Antibody substitutions against a LuxR family transcriptional regulator

The target is a LuxR family transcriptional regulator from Chitinophagaceae: MQTTATNRIETSLSSLSPREVEILYWIAEGKGSKEIAATLHLSVHTVQKHTKNIYRKLDVHNKIEALNKTKWLIASLYRNRN

The starting antibody Fv, with its heavy chain (HC) and light chain (LC) each numbered sequentially: VH: DVQLQESGPSLVKPSQTLSLTCSVTGDSITSDSWSWIRKFPGNRLEYMGYVTEGGSIYYNPSLKSRISITRDTSKNQYYLDLNSVTTEDTATYYCANSSDGYWGQGTLVTVSA VL: DIVLTQSPATLSVTPGNSVSLSCRASQSIGKALHWYQQKSHESPRLLIKYQVFFQSGIPSRFSGSGSGTDFTLSINSVETEDFGMYFCQQLYNYHSTFGGGTKLEIK

This is the structural model for those sequences.
């Protein structure tokens, strides 16, 4: 049964923009900002800006907290419909 | 809705510079990254390079000595210059954005004496 | 250069049947692969980004699978509008490359 904290996290994840979800996906793949910039063809500055926005929207302070809060979302992307 | 349109000459002589313009409408050129891709006869695609939203540029290593990508944010355009062309540079040239994968219509450039 | 090898070069199918298109990378690229469709006299159309992000308006009969070096684009119950060229593109690093394409044609 989901808790109140779990519901707030799920609501926050729904507020991520498509680009933010893509960046979070690559963070979960273990890429740093330079690697993400290379893959998405963005500047490193813009990737870092999006990462800060992701942390703000998820109410977390770092990558490890962000990944812990979003593990099930990211896993669902890996198992997306075939 | 982002729209891209290539423009430039359709015929270029060997040893000259091929110069193309991509005109972007529906979004600012500073909000995305923008690439040049070409398709040779026989359906082979080659990624030529891109310019990021911040103005950083990447070139395909095989073209690095002859390629230049620039942009003009006030005109909302970006450009391809390919120096010292040969008949092997005959291709359809496309501009494209990174985030949504929209491509222009493409423009056929023939390099012929 | 990371080489992408698409097979088969041509695939003939009767509408209603299912097909799978292969893209193989010369080294592991994780899931950094895009799929495009290009019909005659049209520009390429992005179908799937990074094997997981479907573009708006792409029918649910399209799916992508694979990671590392072996990738598949599957089309369940092919429709007449699906015929054309299919290309894969890798974005593992700054130097992006394309596969040679698979032509999907009516049998």

All structures here are computed, and every binding outcome is a prediction from a modeled interface, not a measurement.

Problem: With the starting design as the baseline, do HC E53->T and LC F54->H reduce predicted affinity for the target?

Solution: Yes, they reduce it sharply. In CDR-H2, HC E53 packs against the target's L42 and T46 and hydrogen-bonds to S43 and T46. LC F54, in CDR-L2, only grazes target N80 and R81. The mutant cannot be placed reliably. Threonine, short and uncharged, may fail to keep those bonds, though neither substitution is tested alone.

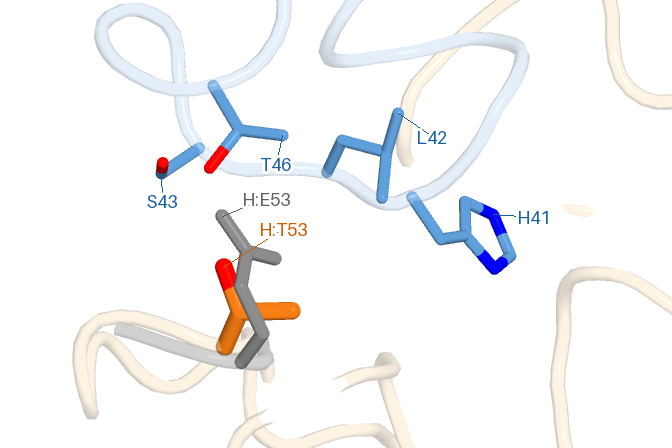
HC E53->T, laid onto the earlier pose, with the old side chain gray, the new one orange and target H41, L42, S43 and T46 blue. The close-ups each come from a single predicted structure, whose polar contacts are dashed; the text counts only contacts that most of the models share.

Problem: Do HC T52->D and HC E53->D improve complementarity with the target?

Solution: Yes, predicted binding improves, and this mutant becomes the baseline. In CDR-H2, HC D52 keeps threonine's contact with target L42 and adds S43. HC D53 gives up glutamate's packing but still bonds to target T46 and to the side chain and backbone of S43. A short carboxylate plausibly suits these hydroxyl and backbone donors, but the pair shares the credit.

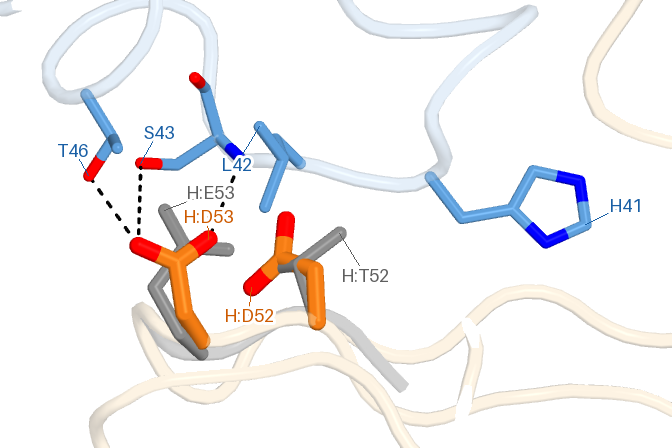
HC T52->D and HC E53->D beside target H41, L42, S43 and T46.

Problem: Would you expect LC Y50->L, LC F53->V and LC F54->L to loosen the binder's hold?

Solution: Yes, the predicted hold loosens greatly, and the baseline stands. LC Y50 lies against target W26, T39 and L40 and bonds to the T39 backbone. LC F53 covers target V21, E22, Y25 and L77, while LC F54 touches target A5. No dependable pose emerges for the mutant. Stripping three rings from CDR-L2 probably leaves this largely nonpolar surface poorly covered.

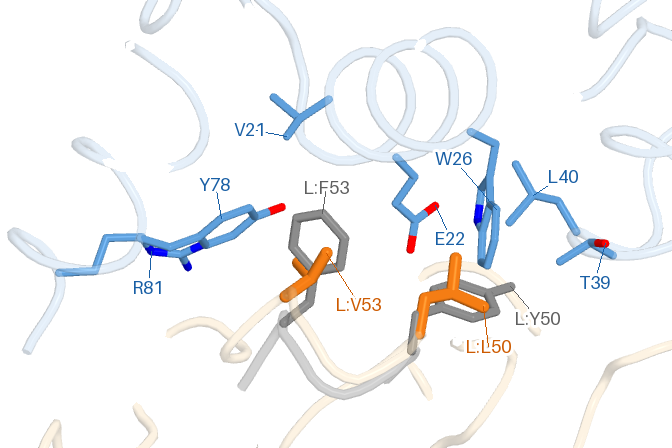
LC Y50->L and LC F53->V near target V21, E22, W26, T39, L40, Y78 and R81.

Problem: If a mutant with HC S98->G and LC K49->G were built, would it beat the baseline?

Solution: Probably not; it is predicted to fall far short. HC S98, in CDR-H3, merely brushes target L40 and H41, whereas the framework residue LC K49 forms a salt bridge with target E22. The mutant's pose is uncertain, but glycine cannot supply that charge, making the lost bridge the likelier cause.

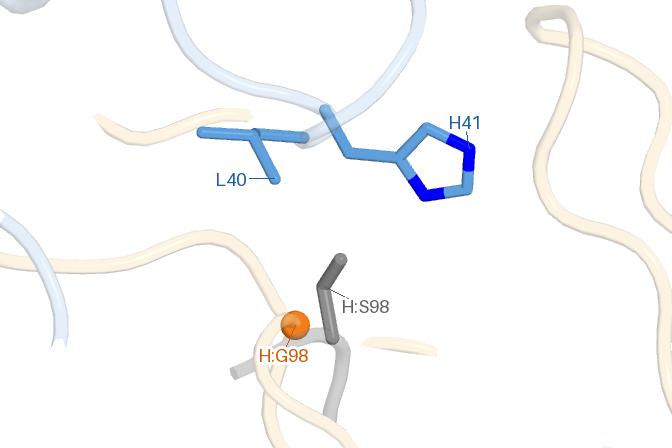
HC S98->G beside target L40 and H41.

Problem: Should I expect HC D53->F and LC F53->M to boost binding?

Solution: No, expect a steep decline. Phenylalanine cannot make HC D53's hydrogen bonds to target S43 and T46, and methionine replaces the flat ring resting on target V21, E22, Y25 and L77 with a flexible chain. With no trustworthy pose, either could be responsible, although both mutants lacking an acid at HC 53 fare badly.

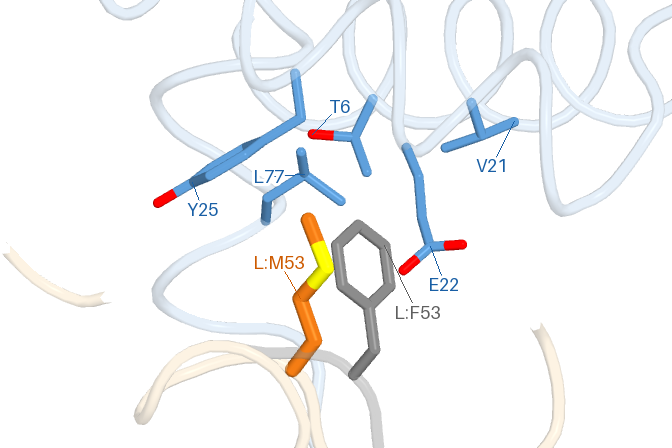
LC F53->M among target T6, V21, E22, Y25 and L77.

Problem: True or false: the mutant with HC S33->N and HC S99->Y is predicted to bind less tightly than the baseline.

Solution: True, its predicted binding is weaker. HC S33, in CDR-H1, sits against target H41 and bonds to its backbone. HC S99, in CDR-H3, hardly reaches target R19 and E22. Both replacements are larger and may crowd the interface, but the mutant yields no reliable pose to confirm this.

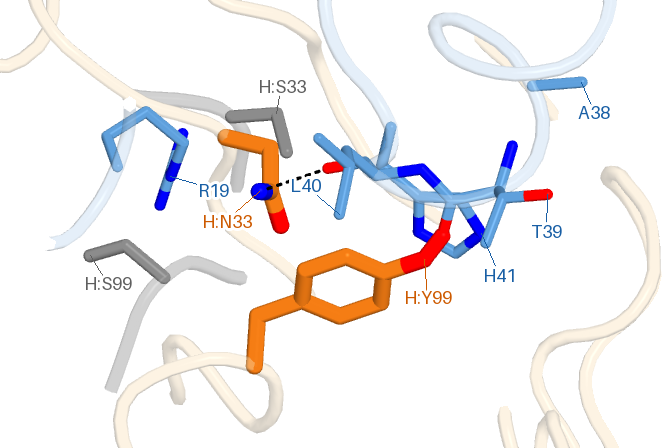
HC S33->N and HC S99->Y near target R19, A38, T39, L40 and H41.

Problem: Do LC L91->R and LC N93->P reduce predicted affinity?

Solution: No, they leave it about as it is, so the baseline stays. In CDR-L3, LC L91 bonds through its backbone to target T39; arginine instead bonds to and packs against target H41. LC P93 rests on target A38, which asparagine only skimmed. The pose shifts, bringing LC Y94 onto A38 and taking HC D52 off target S43. Gains and losses seem to cancel.

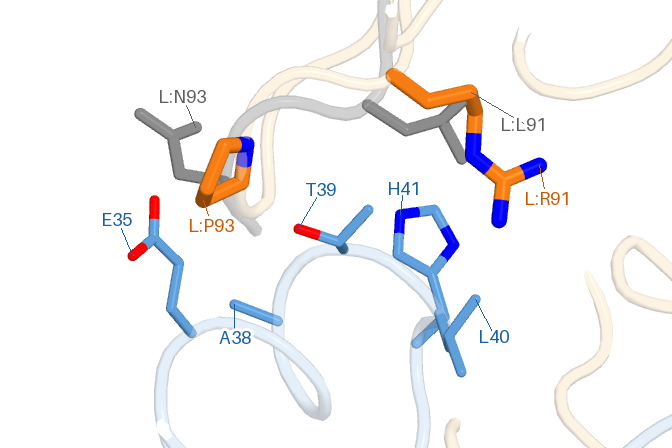
LC L91->R and LC N93->P near target E35, A38, T39, L40 and H41.

Problem: Do LC F53->S, LC L91->G and LC N93->T improve complementarity?

Solution: No, predicted binding is about unchanged, and none is kept. LC S53 loses the ring's packing, LC G91 loses the bond to target T39, and LC T93 makes no lasting contact. However, the binder shifts. LC Y50 leaves target T39 and L40 and bonds to E22, while LC K31 in CDR-L1 engages target Y25 and Y78. These new contacts may compensate, suggesting that LC F53 is dispensable in a different pose.

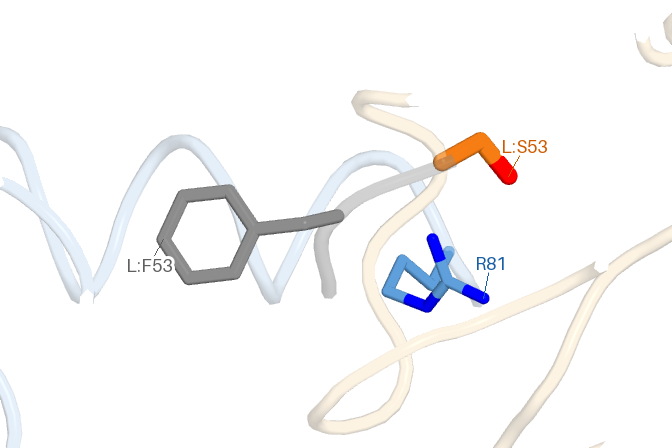
LC F53->S and target R81, with the old binder laid onto the new pose.

Problem: Would you expect HC D52->G and HC S98->G to loosen the hold?

Solution: Yes, the predicted hold loosens. HC 52 loses its packing on target L42 and S43, and HC 98 remains marginal. The pose shifts and adds contacts with target T46, R19 and E22, apparently too little to replace the missing side chain. HC S98->G still allows a pose here, which casts more suspicion on LC K49->G in the earlier pairing.

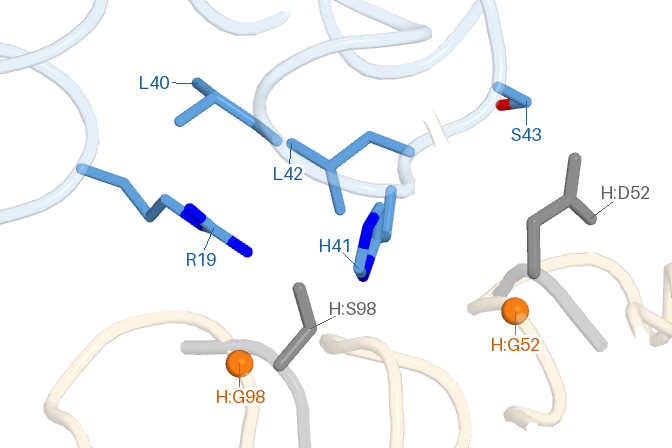
HC D52->G and HC S98->G near target R19, L40, H41, L42 and S43.

Problem: If a mutant with HC D52->R and HC S99->G were built, would it beat the baseline?

Solution: Probably not; it is predicted to fall short. A long, positive side chain replaces the compact acid lying against target L42 and S43, while HC S99 has little contact to lose. Arginine may fit poorly against this target loop, though the pose is too uncertain to tell.

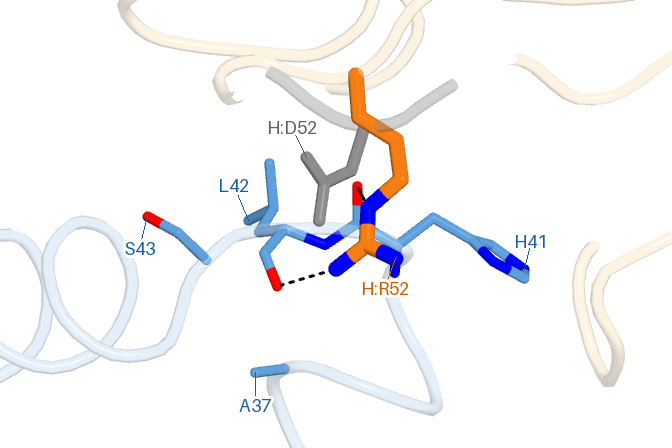
HC D52->R beside target A37, H41, L42 and S43.

Problem: Should I expect LC S56->A and LC L91->N to boost binding?

Solution: No, expect essentially no change, leaving the baseline in place. LC 56, in CDR-L2, has no persistent target contact either way. LC N91 bonds to the backbone of target T39, a residue leucine also engaged, and adds packing on H41. LC 91 appears to tolerate varied chemistry.

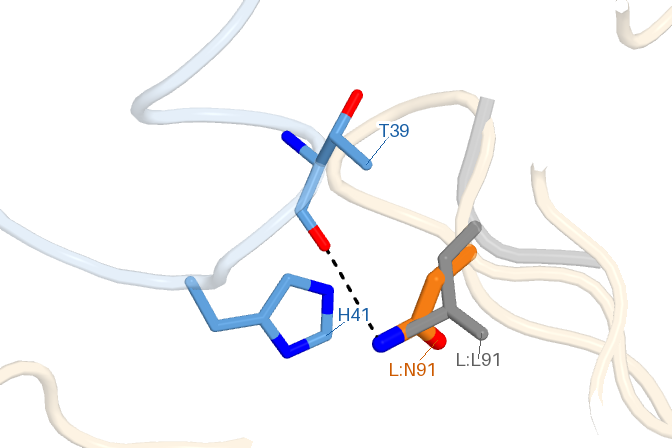
LC L91->N beside target T39 and H41.

Problem: True or false: the mutant with HC Y50->R and LC Y92->R is predicted to bind less tightly than the baseline.

Solution: True, predicted binding weakens. In CDR-H2, HC R50 still packs against target H41, but the framework residue HC Y47 loses both its bond and its packing there, and HC D52 leaves target S43. In CDR-L3, LC 92 loses its backbone bond to target T39. Disturbing the tyrosines around H41 is a plausible cause, though it is not isolated.

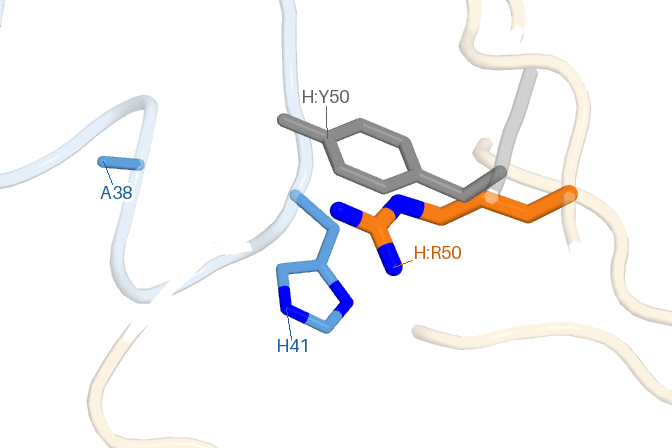
HC Y50->R beside target A38 and H41.

Problem: Do LC Y92->A and LC N93->D reduce predicted affinity?

Solution: No, they raise it, and this mutant becomes the baseline. LC A92 loses the backbone bond to target T39 and keeps only a faint contact. LC D93, like asparagine, just brushes target A38 and H41. The contacts do not explain the gain, but they suggest that the LC 92 bond is expendable.

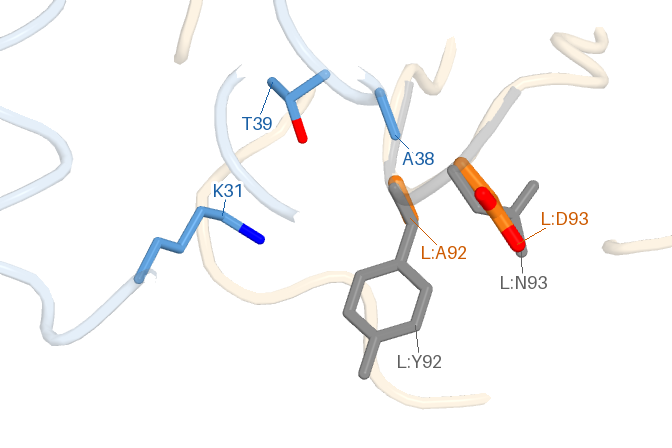
LC Y92->A and LC N93->D near target K31, A38 and T39.

Problem: Do LC Y50->F and LC F53->I improve complementarity?

Solution: No, predicted binding worsens. LC F50 keeps its packing on target W26, T39 and L40 but lacks the hydroxyl for bonding to T39. LC I53 retains only target E22, losing V21, Y25 and L77. LC V52 trades target L77 for Y78, and LC K31 loses a salt bridge to target E29. Unlike the mutant with LC S53, this one gains no hydrogen bonds, which may leave its losses uncompensated.

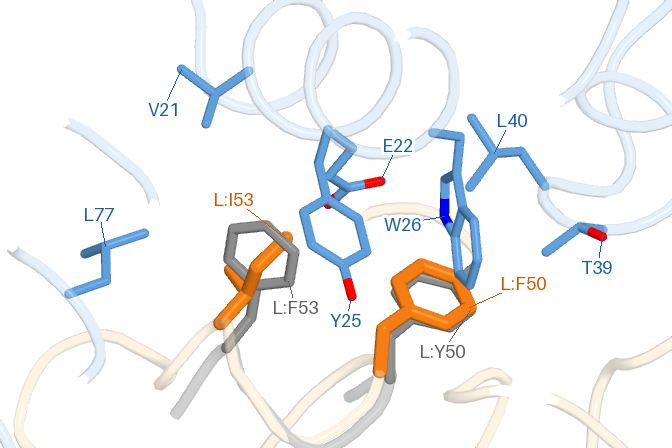
LC Y50->F and LC F53->I among target V21, E22, Y25, W26, T39, L40 and L77.

Problem: Would you expect HC D32->G, LC L91->F and LC Y94->T to loosen the hold?

Solution: No, the predicted hold tightens, and all three are kept. In CDR-L3, LC F91 preserves the backbone bond to target T39 and adds packing on T39 and H41. LC T94 packs against target A38 and bonds through its backbone to H41, both of which tyrosine only grazed. In CDR-H1, HC G32 gives up a salt bridge to target R19, but HC D100 in CDR-H3 forms one instead. LC P59 gains a backbone bond to target R81, while LC K31 loses its bridge to target E29. A closer fit around H41 may explain the gain, though no substitution can be credited alone.

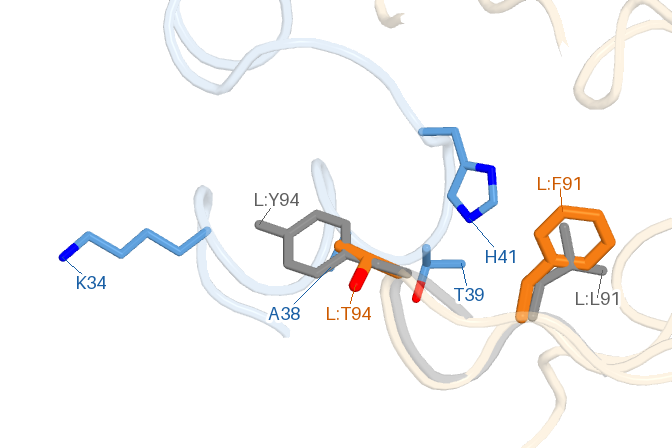
LC L91->F and LC Y94->T near target K34, A38, T39 and H41.

The best design carries HC D32->G, T52->D and E53->D with LC L91->F, Y92->A, N93->D and Y94->T, and is predicted to bind far better than the start: VH: DVQLQESGPSLVKPSQTLSLTCSVTGDSITSGSWSWIRKFPGNRLEYMGYVDDGGSIYYNPSLKSRISITRDTSKNQYYLDLNSVTTEDTATYYCANSSDGYWGQGTLVTVSA VL: DIVLTQSPATLSVTPGNSVSLSCRASQSIGKALHWYQQKSHESPRLLIKYQVFFQSGIPSRFSGSGSGTDFTLSINSVETEDFGMYFCQQFADTHSTFGGGTKLEIK

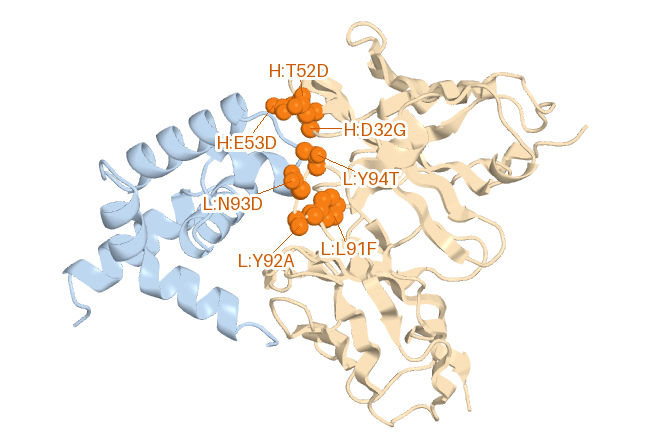
The final complex, with the target pale blue, the binder pale orange and side chains that differ from the start as orange spheres.

The predictions favor a binder that surrounds target H41, using a small serine at HC 33, tyrosines at HC 47 and 50, and the phenylalanine and threonine at LC 91 and 94, although LC 91 is permissive. They favor short acids at HC 52 and 53 against target L42, S43 and T46. Aromatic rings at LC 50 and 53 suit the surface formed by target V21, Y25, W26, L40 and L77, and the best design pairs LC K49 with target E22 and HC D100 with target R19.

Judging from substitutions made in combination, the predictions discourage glycine or arginine at HC 52, losing the acid at HC 53 or the lysine at LC 49, putting larger or charged residues at HC 33 and 50, and swapping the CDR-L2 rings for aliphatic side chains.